# Side-chain swaps in a nanobody directed at a NIPSNAP family protein

The nanobody covers a largely helical surface on its target, a NIPSNAP family protein from Enterobacterales. Two stretches that lie far apart in the target's sequence come together here, placing small nonpolar side chains among polar and charged ones. The structures are models, and every statement about binding is a prediction drawn from them, not a measurement.

Target sequence: MPNVIEVLQYTLNPGTGDAFHSVMKCQSVPLHTSCGINVLRFGNSLHDNDNYYLVREFENLAKMEAVLAQFYADSRWREGPRSEIISMIQESHRVVMSGDLPIA

Starting nanobody: DVQLVESGGGLVQPGGSLRLSCAASESLSSNRGMAWYRQGPGEQRELVAVIFYYGSTDYADSVKGRFTISRDNAKNMVYLLMSNLRPEDTAVYYCNRIKGGPWGQGTQVTVSS

Folding the sequences together gives this model.
Amino acid sequence: MPNVIEVLQYTLNPGTGDAFHSVMKCQSVPLHTSCGINVLRFGNSLHDNDNYYLVREFENLAKMEAVLAQFYADSRWREGPRSEIISMIQESHRVVMSGDLPIA
Amino acid sequence: DVQLVESGGGLVQPGGSLRLSCAASESLSSNRGMAWYRQGPGEQRELVAVIFYYGSTDYADSVKGRFTISRDNAKNMVYLLMSNLRPEDTAVYYCNRIKGGPWGQGTQVTVSS
């Protein structure tokens, strides 16, 4: 079975793109890594600095749900970057796809 | 809301240094990320430097290697040491939480020969 790729898109509060990226780069992504979560890519959209993407990889759907539930329940997340991160997100959208990319 | 008062601005020649101070009205232990922002004439406010509670930092590319942010949680202070100042650093500098919020009056930094 191929790995699973989760793509998150965040619409951020206007003017918060750089602040959001600092929290992601310095706090959230290092915490992901320390929890064994593979972050493939993250950053501000080139077309709109207040539009943000996060791409994470998991072994399968069941593991994804279990690992994420554990991560977001971890006190290092809840007492760390969570408050700042959620306060800057207006909307989020999620697509989950196979790690095997089909040839169009 | 935490009240933040910026100070330490002034007129300085290119290549000079200044240290900005930010005094908080409440303990900074509840504020995980603190930041300096600046706003030049006719420009939008931009993030300059960030310091997180346990000391990790981040900087705008335009100030890396020249500016140093620090914090003293016991004194409820955040500082910005600015070295090798350039005319383009001229702005009103503001202290705030990294996510923003109510803005103080700021402190004017003017770099001019």
């Amino acid at each position: 079975m191929p790995n699973v790729i989760e793509v998150l898109q965040y619409t951020l509060n206007p003017g918060t793109g750089d602040a959001f990226h600092s929290v992601m780069k310095c706090q959230s992504v290092p915490l992901h890594t320390s929890c064994g979560i593979n972050v493939l890519r993250f950053g501000n959209s080139l077309h709109d600095n207040d539009n943000y993407y996060l791409v994470r990889e998991f072994e399968n759907l069941a593991k994804m749900e279990a690992v994420l539930a554990q991560f977001y329940a971890d006190s290092r997340w809840r007492e760390g970057p969570r408050s700042e991160i959620i306060s800057m997100i207006q909307e989020s959208h999620r697509v989950v796809m196979s790690g095997d990319l089909p040839i169009a | 809301d935490v009240q933040l008062v910026e100070s330490g601005g002034g007129l300085v020649q290119p290549g000079g240094s200044l240290r900005l101070s930010c005094a908080a009205s409440e303990s900074l232990s509840s504020n995980r990320g603190m930041a300096w922002y600046r706003q030049g004439p006719g420009e939008q406010r931009e993030l300059v430097a960030v310091i997180f509670y346990y000391g990790s930092t981040d900087y705008a590319d335009s100030v890396k290697g020249r500016f140093t942010i620090s914090r003293d949680n016991a004194k409820n202070m955040v500082y910005l040491l600015m070295s090798n100042l350039r005319p383009e650093d001229t702005a009103v500098y503001y202290c705030n939480r990294i996510k923003g919020g109510p803005w103080g009056q700021g402190t004017q930094v003017t770099v001019s020969s």

Residues are numbered sequentially along each chain, without an antibody numbering scheme. All three binding loops of the starting nanobody meet the target. In CDR1, Gly33 makes a backbone hydrogen bond to target Glu84. In CDR2, Phe52 lies across target Ser22, Val23, Cys26 and Gln27, and Ser56 hydrogen-bonds to that same glutamine. Binder Asp58 forms a salt bridge with target Lys25, hydrogen-bonds to Ser22 and rests against Cys26. In CDR3, Ile98 contacts target Ala19, Val23 and Glu84, while Lys99 leans on target Met88. Framework Leu47 covers target Asp18 and Ala19.

Each mutant is made from the best design so far and compared with it.

## Arg32→Lys/Thr57→Trp/Ile98→Arg

The Arg32→Lys/Thr57→Trp/Ile98→Arg mutant is predicted to diminish binding sharply. Binder Arg32 and Thr57 only graze the target, whereas Ile98 sits against its nonpolar Ala19 and Val23. A long, charged arginine may suit that site poorly, but the mutant cannot be placed reliably on the target, and the three effects cannot be separated.

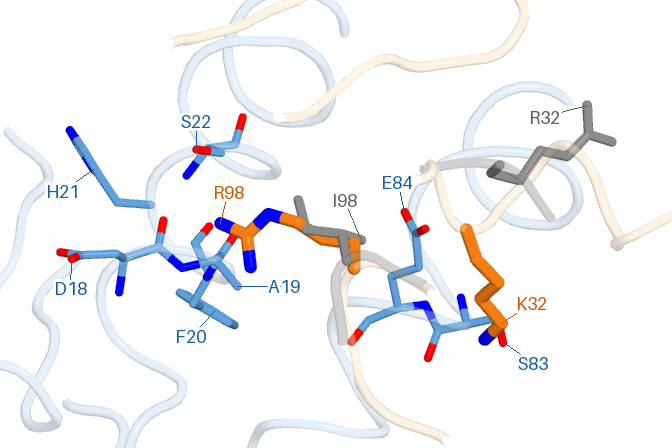
Ile98→Arg and Arg32→Lys overlaid on the earlier pose, with old side chains gray, new ones orange, and target residues, including Ala19 and Glu84, blue. Only one of the repeated predictions is pictured each time, with dashes for its possible hydrogen bonds; a bond that most other predictions lack is treated as absent in the text.

## Gly33→Ala/Phe52→Leu/Ile98→His

Together, Gly33→Ala/Phe52→Leu/Ile98→His are predicted to destabilize the complex greatly. They add a methyl group where the binder backbone meets target Glu84, remove the ring lying over target Val23 and Cys26, and put a polar ring in CDR3. No dependable model emerges to show which change matters, and the starting design is kept.

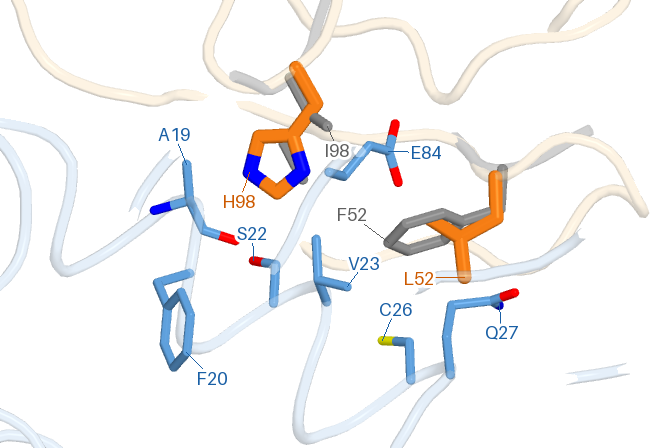
Phe52→Leu and Ile98→His on the earlier pose, beside target Ala19, Val23, Cys26 and Gln27.

## Phe52→Leu/Tyr53→Met/Ser56→Ala

The CDR2 swaps Phe52→Leu/Tyr53→Met/Ser56→Ala are predicted to improve binding. Leu52 keeps the contacts with target Val23 and Gln27 but releases Ser22 and Cys26, and Ala56 gives up the hydrogen bond to target Gln27. Where Tyr53 had no stable contact, Met53 makes a backbone hydrogen bond to that glutamine and lies against both it and target Gly80.

Contacts also shift elsewhere. Binder Ile98 trades target Val23 for Met88, Lys99 leaves that methionine and gains a backbone hydrogen bond to target Asn13, and Leu47 loses target Ala19. A slimmer CDR2 may let the whole nanobody settle differently. All three swaps are carried forward.

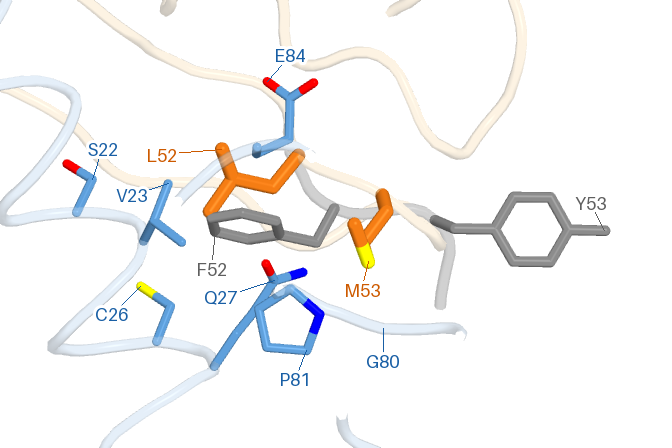
Phe52→Leu and Tyr53→Met with target Val23, Cys26, Gln27 and Gly80.

## Tyr54→Phe/Gly55→Asp

Adding Tyr54→Phe/Gly55→Asp, also in CDR2, is predicted to boost binding. Tyr54 hydrogen-bonds to the backbone of target Glu79, which Phe54, lacking the hydroxyl, merely brushes. Neither glycine nor aspartate at position 55 holds a lasting contact with the target. The contacts therefore do not explain the gain. Both swaps join the best design so far.

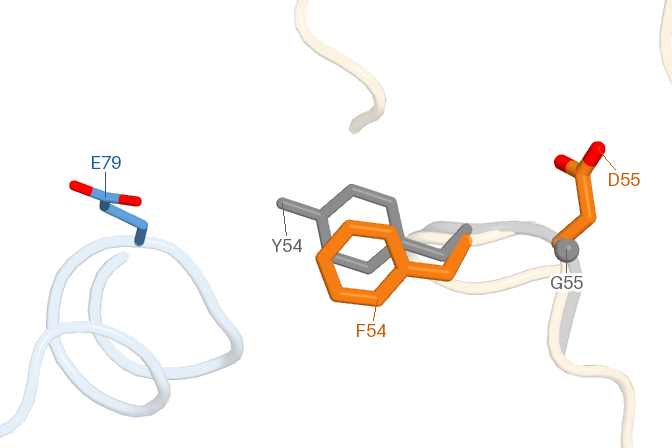
Tyr54→Phe and Gly55→Asp with target Glu79.

## Gly33→Ala/Met53→Gly/Ile98→His

The combination Gly33→Ala/Met53→Gly/Ile98→His is predicted to impair binding severely. Glycine at 53 has no side chain to lay against target Gly80, and histidine is more polar than the isoleucine that meets target Ala19, Glu84 and Met88. Either could matter, as could crowding at binder position 33, but the mutant's placement is uncertain.

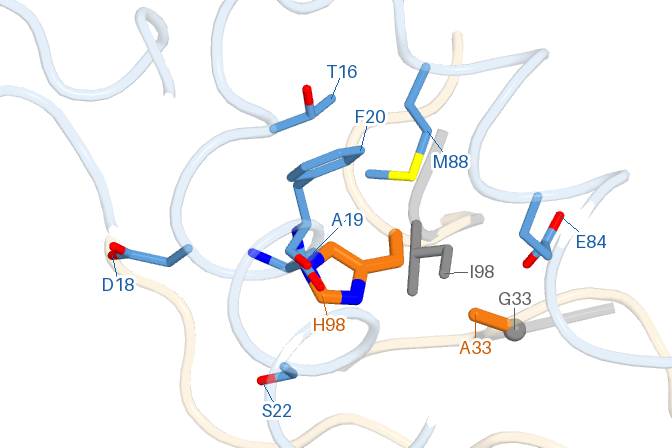
Ile98→His and Gly33→Ala on the earlier pose, near target Ala19, Glu84 and Met88.

## Met53→Gln/Asp58→Lys

Met53→Gln/Asp58→Lys is predicted to destabilize the complex markedly. Binder Asp58 pairs with target Lys25, so a lysine here would bring two positive charges together. Repulsion is a plausible cause, although the new contacts are unresolved and the more polar glutamine at 53, near target Gly80, may contribute.

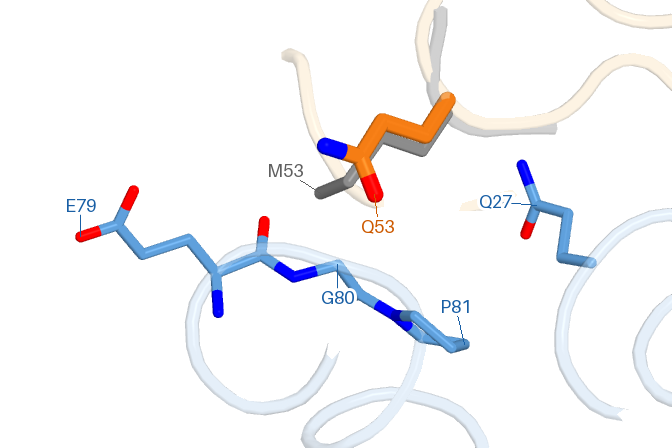
Met53→Gln on the earlier pose, with target Gln27, Glu79, Gly80 and Pro81.

## Leu52→Ile/Ile98→His

Introducing Leu52→Ile/Ile98→His is predicted to diminish binding greatly. Isoleucine branches closer to the backbone than leucine and may fit less well against target Val23 and Gln27. Histidine again replaces a hydrocarbon contact with target Ala19 and Met88. Without a trustworthy structure, both explanations remain inferences.

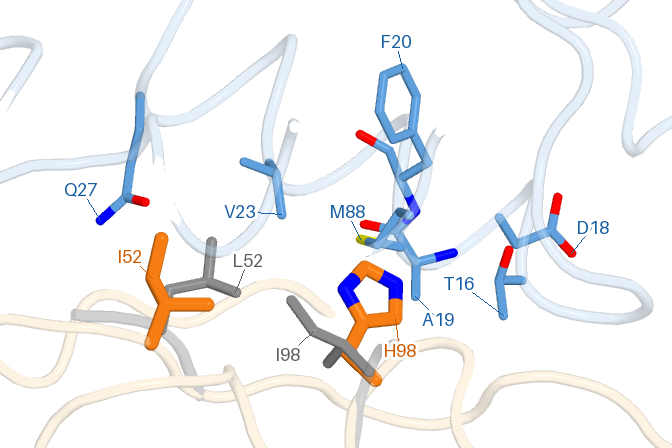
Ile98→His and Leu52→Ile on the earlier pose, beside target Ala19, Val23, Gln27 and Met88.

## Gly33→Ala/Leu52→Val/Lys99→Arg

With a swap in each loop, Gly33→Ala/Leu52→Val/Lys99→Arg is predicted to impair binding heavily. Valine shortens the reach toward target Val23 and Gln27, alanine adds bulk near target Glu84, and arginine enlarges the charged group near target Ser87. These are conservative changes, yet together they leave the nanobody without a well-defined position.

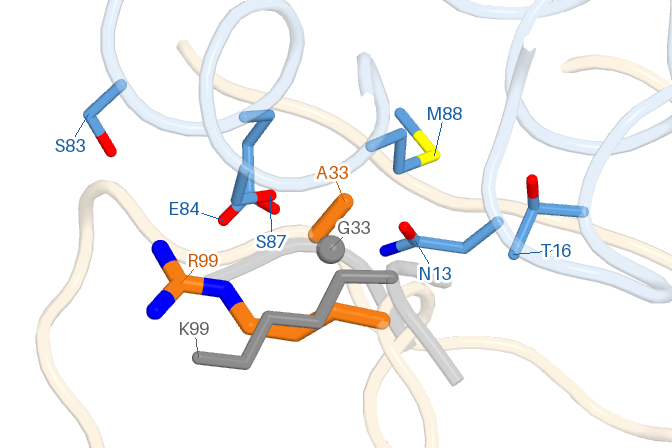
Lys99→Arg and Gly33→Ala with target Asn13, Glu84 and Ser87.

## Asp58→Glu/Ile98→Val

The pair Asp58→Glu/Ile98→Val is predicted to destabilize the complex severely. Glutamate keeps the charge that complements target Lys25 but is one carbon longer, while valine stays nonpolar but has less reach toward target Ala19 and Met88. The new contacts are uncertain, but the result suggests that size matters at one or both positions.

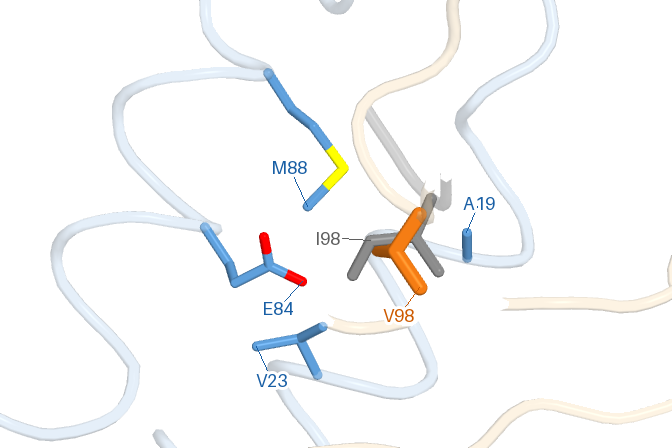
Ile98→Val with target Ala19, Val23, Glu84 and Met88.

## Met53→Arg/Lys99→Tyr

Met53→Arg/Lys99→Tyr is predicted to diminish binding by a wide margin. Arg53 retains the backbone hydrogen bond to target Gln27 and the contact with Gly80, and it also meets target Glu79, hydrogen-bonding to its backbone. Tyr99 preserves the lysine's contacts with target Asn13 and Ser87. Nothing in these contacts explains the loss, which shows that an added hydrogen bond need not mean a better design.

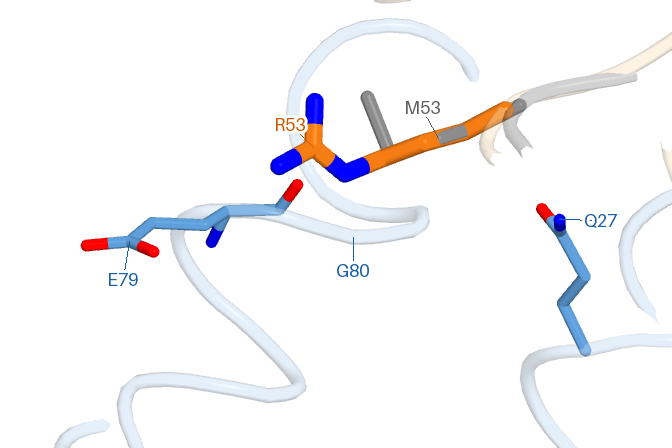
Met53→Arg with target Gln27, Glu79 and Gly80.

## Gly33→Ile/Ile98→Val

The Gly33→Ile/Ile98→Val mutant is predicted to impair binding greatly. Both original residues meet target Glu84, the glycine through a backbone hydrogen bond. A branched side chain at 33 could obstruct that close approach, and trimming 98 could loosen its packing. The model is too uncertain to distinguish these possibilities.

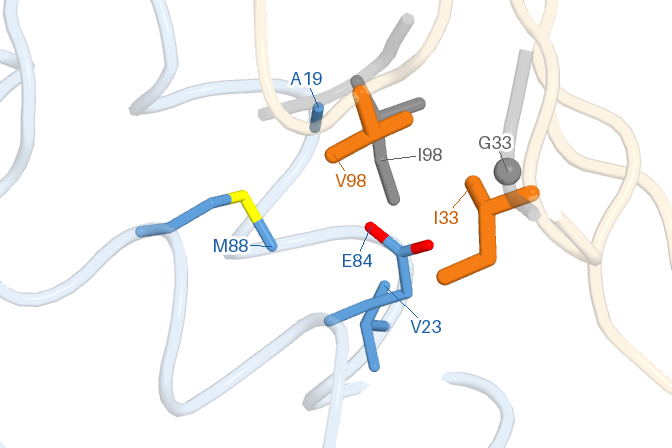
Ile98→Val and Gly33→Ile near target Ala19, Val23, Glu84 and Met88.

## Arg32→Gly/Gly33→Gln/Ile98→Val

Combining Arg32→Gly/Gly33→Gln/Ile98→Val is predicted to destabilize the complex strongly. The CDR1 glycine effectively moves back one place, leaving a long side chain at the position that bonds to target Glu84. This may reshape the loop, but no convincing arrangement is found, and the shorter Val98 could also be responsible.

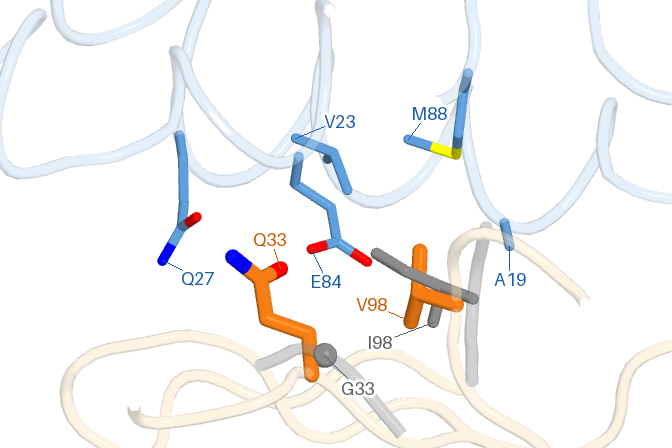
Ile98→Val and Gly33→Gln with target Ala19, Gln27, Glu84 and Met88.

## Leu52→Phe/Ala56→Ser

Restoring two starting residues through Leu52→Phe/Ala56→Ser is predicted to diminish binding sharply. Phe52 again spreads onto target Ser22 and Cys26, and Ser56 recovers its hydrogen bond to target Gln27. Binder Ile98 and Lys99 regain target Val23 and Met88, respectively. However, Met53 loses both its backbone bond to target Gln27 and its contact with Gly80, and Asp58 no longer packs against target Ser22.

This reversal shows that the Leu52 and Ala56 pair matters, without separating the two. Their smaller size probably gives residue 53 room to reach the target.

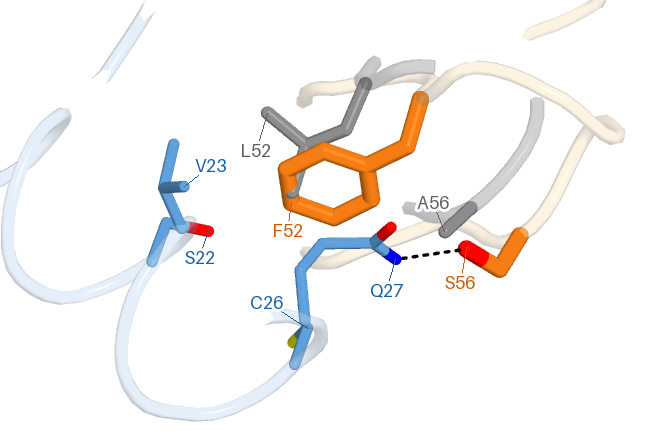
Leu52→Phe and Ala56→Ser with target Ser22, Val23, Cys26 and Gln27.

## Leu52→Asp/Ile98→Leu

Leu52→Asp/Ile98→Leu is predicted to impair binding severely. Aspartate would place a charge against target Val23, where shedding its surrounding water is likely to be costly. Leucine at 98 keeps the volume but alters the shape offered to target Ala19 and Met88. Neither new side chain can be positioned with confidence.

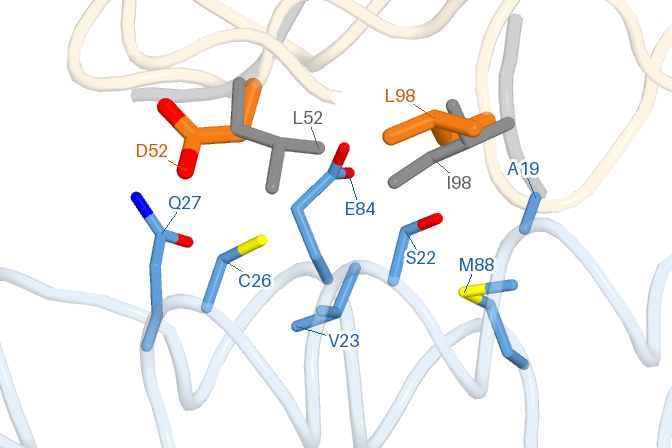
Leu52→Asp and Ile98→Leu on the earlier pose, near target Ala19, Val23, Gln27 and Met88.

## Arg32→Asp/Gly33→Ser/Ile98→Asp

The swaps Arg32→Asp/Gly33→Ser/Ile98→Asp are predicted to destabilize the complex greatly. All three positions lie near target Glu84, so two new carboxylates could repel it. The mutant also gives up the compact glycine and the nonpolar surface of Ile98. Its bound arrangement is unresolved.

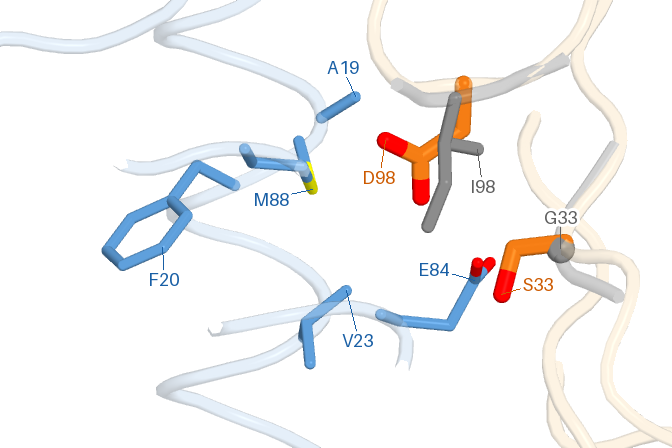
Ile98→Asp and Gly33→Ser on the earlier pose, with target Ala19, Glu84 and Met88.

## Arg32→Tyr/Val50→Ile/Lys99→Leu

The Arg32→Tyr/Val50→Ile/Lys99→Leu mutant is predicted to diminish binding markedly. Tyr32 rests on target Ser83 and Glu84, where arginine made only glancing contact. In CDR2, Ile50 keeps the valine's contact with target Ala19 and adds Ser22. Leu99 lies against target Glu84 and Ser87 but lacks the backbone hydrogen bond to Asn13, and binder Ile98 loses target Met88. The added packing may come at the price of displacing CDR3.

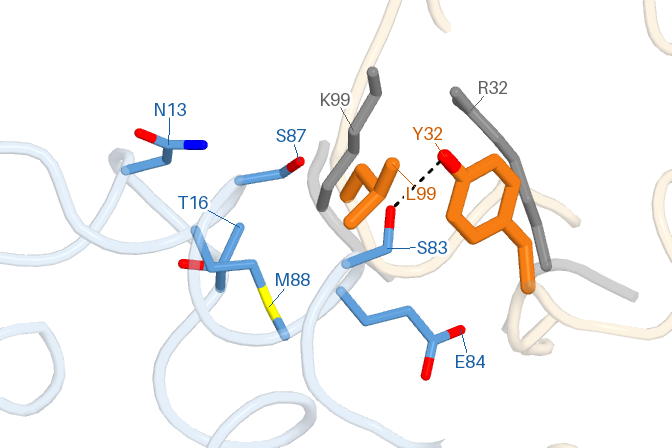
Lys99→Leu and Arg32→Tyr with target Asn13, Ser83, Glu84 and Ser87.

## Arg32→Asn/Thr57→Phe/Asp58→Asn

Making Arg32→Asn/Thr57→Phe/Asp58→Asn is predicted to impair binding heavily. Binder Arg32 and Thr57 only skim target Glu84 and Cys26, respectively, whereas Asp58 holds the salt bridge to target Lys25. Asparagine has a similar shape but no charge to sustain that bridge. This is a likely contributor, though no reliable structure confirms it and the other swaps cannot be excluded.

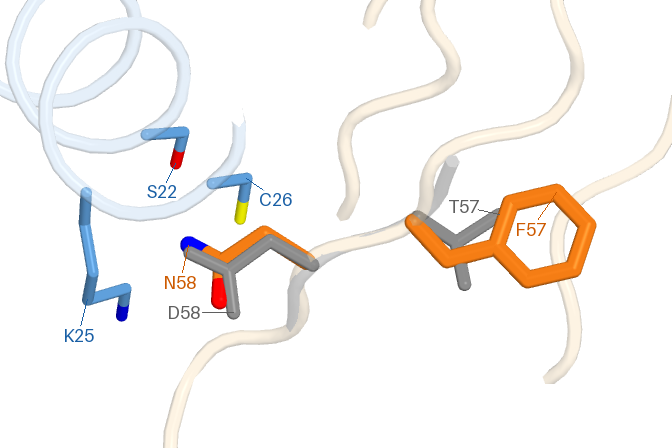
Asp58→Asn and Thr57→Phe on the earlier pose, beside target Ser22, Lys25 and Cys26.

## The resulting design and the target's preferences

The best design overall carries Phe52→Leu/Tyr53→Met/Tyr54→Phe/Gly55→Asp/Ser56→Ala, all in CDR2. Together these swaps are predicted to improve binding greatly over the starting nanobody, and the interface is modelled with confidence.

Final nanobody: DVQLVESGGGLVQPGGSLRLSCAASESLSSNRGMAWYRQGPGEQRELVAVILMFDATDYADSVKGRFTISRDNAKNMVYLLMSNLRPEDTAVYYCNRIKGGPWGQGTQVTVSS

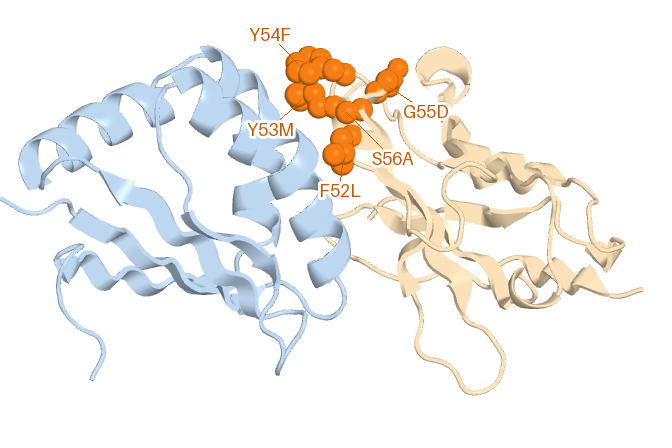
The whole final complex, with the target pale blue, the binder pale orange and the side chains that differ from the start as orange spheres.

In CDR2, the predictions favor a medium aliphatic side chain, leucine, at 52 against target Val23 and Gln27, paired with a small alanine at 56. This pairing appears to let Met53 bond through its backbone to target Gln27 and rest on Gly80. Phe54 and Asp55 are favored together, for reasons the contacts do not reveal. Position 58 appears to need the short, negative aspartate to engage target Lys25 and Ser22.

Elsewhere, the predictions favor the original residues: glycine at 33 for the approach to target Glu84, nonpolar isoleucine at 98 against target Ala19, Glu84 and Met88, and lysine at 99 beside target Asn13 and Ser87. Binder Leu47 and Val50 complete the interface on target Asp18 and Ala19.

The predictions argue against adding a side chain at 33, restoring Phe52 with Ser56, and changing the charge or shape at 52, 58 or 98, even conservatively. Because every mutant combines several swaps, these cautions apply most firmly to the combinations examined. Overall, the models suggest that this surface rewards a close fit that preserves the backbone hydrogen bonds more than it rewards additional side-chain contact.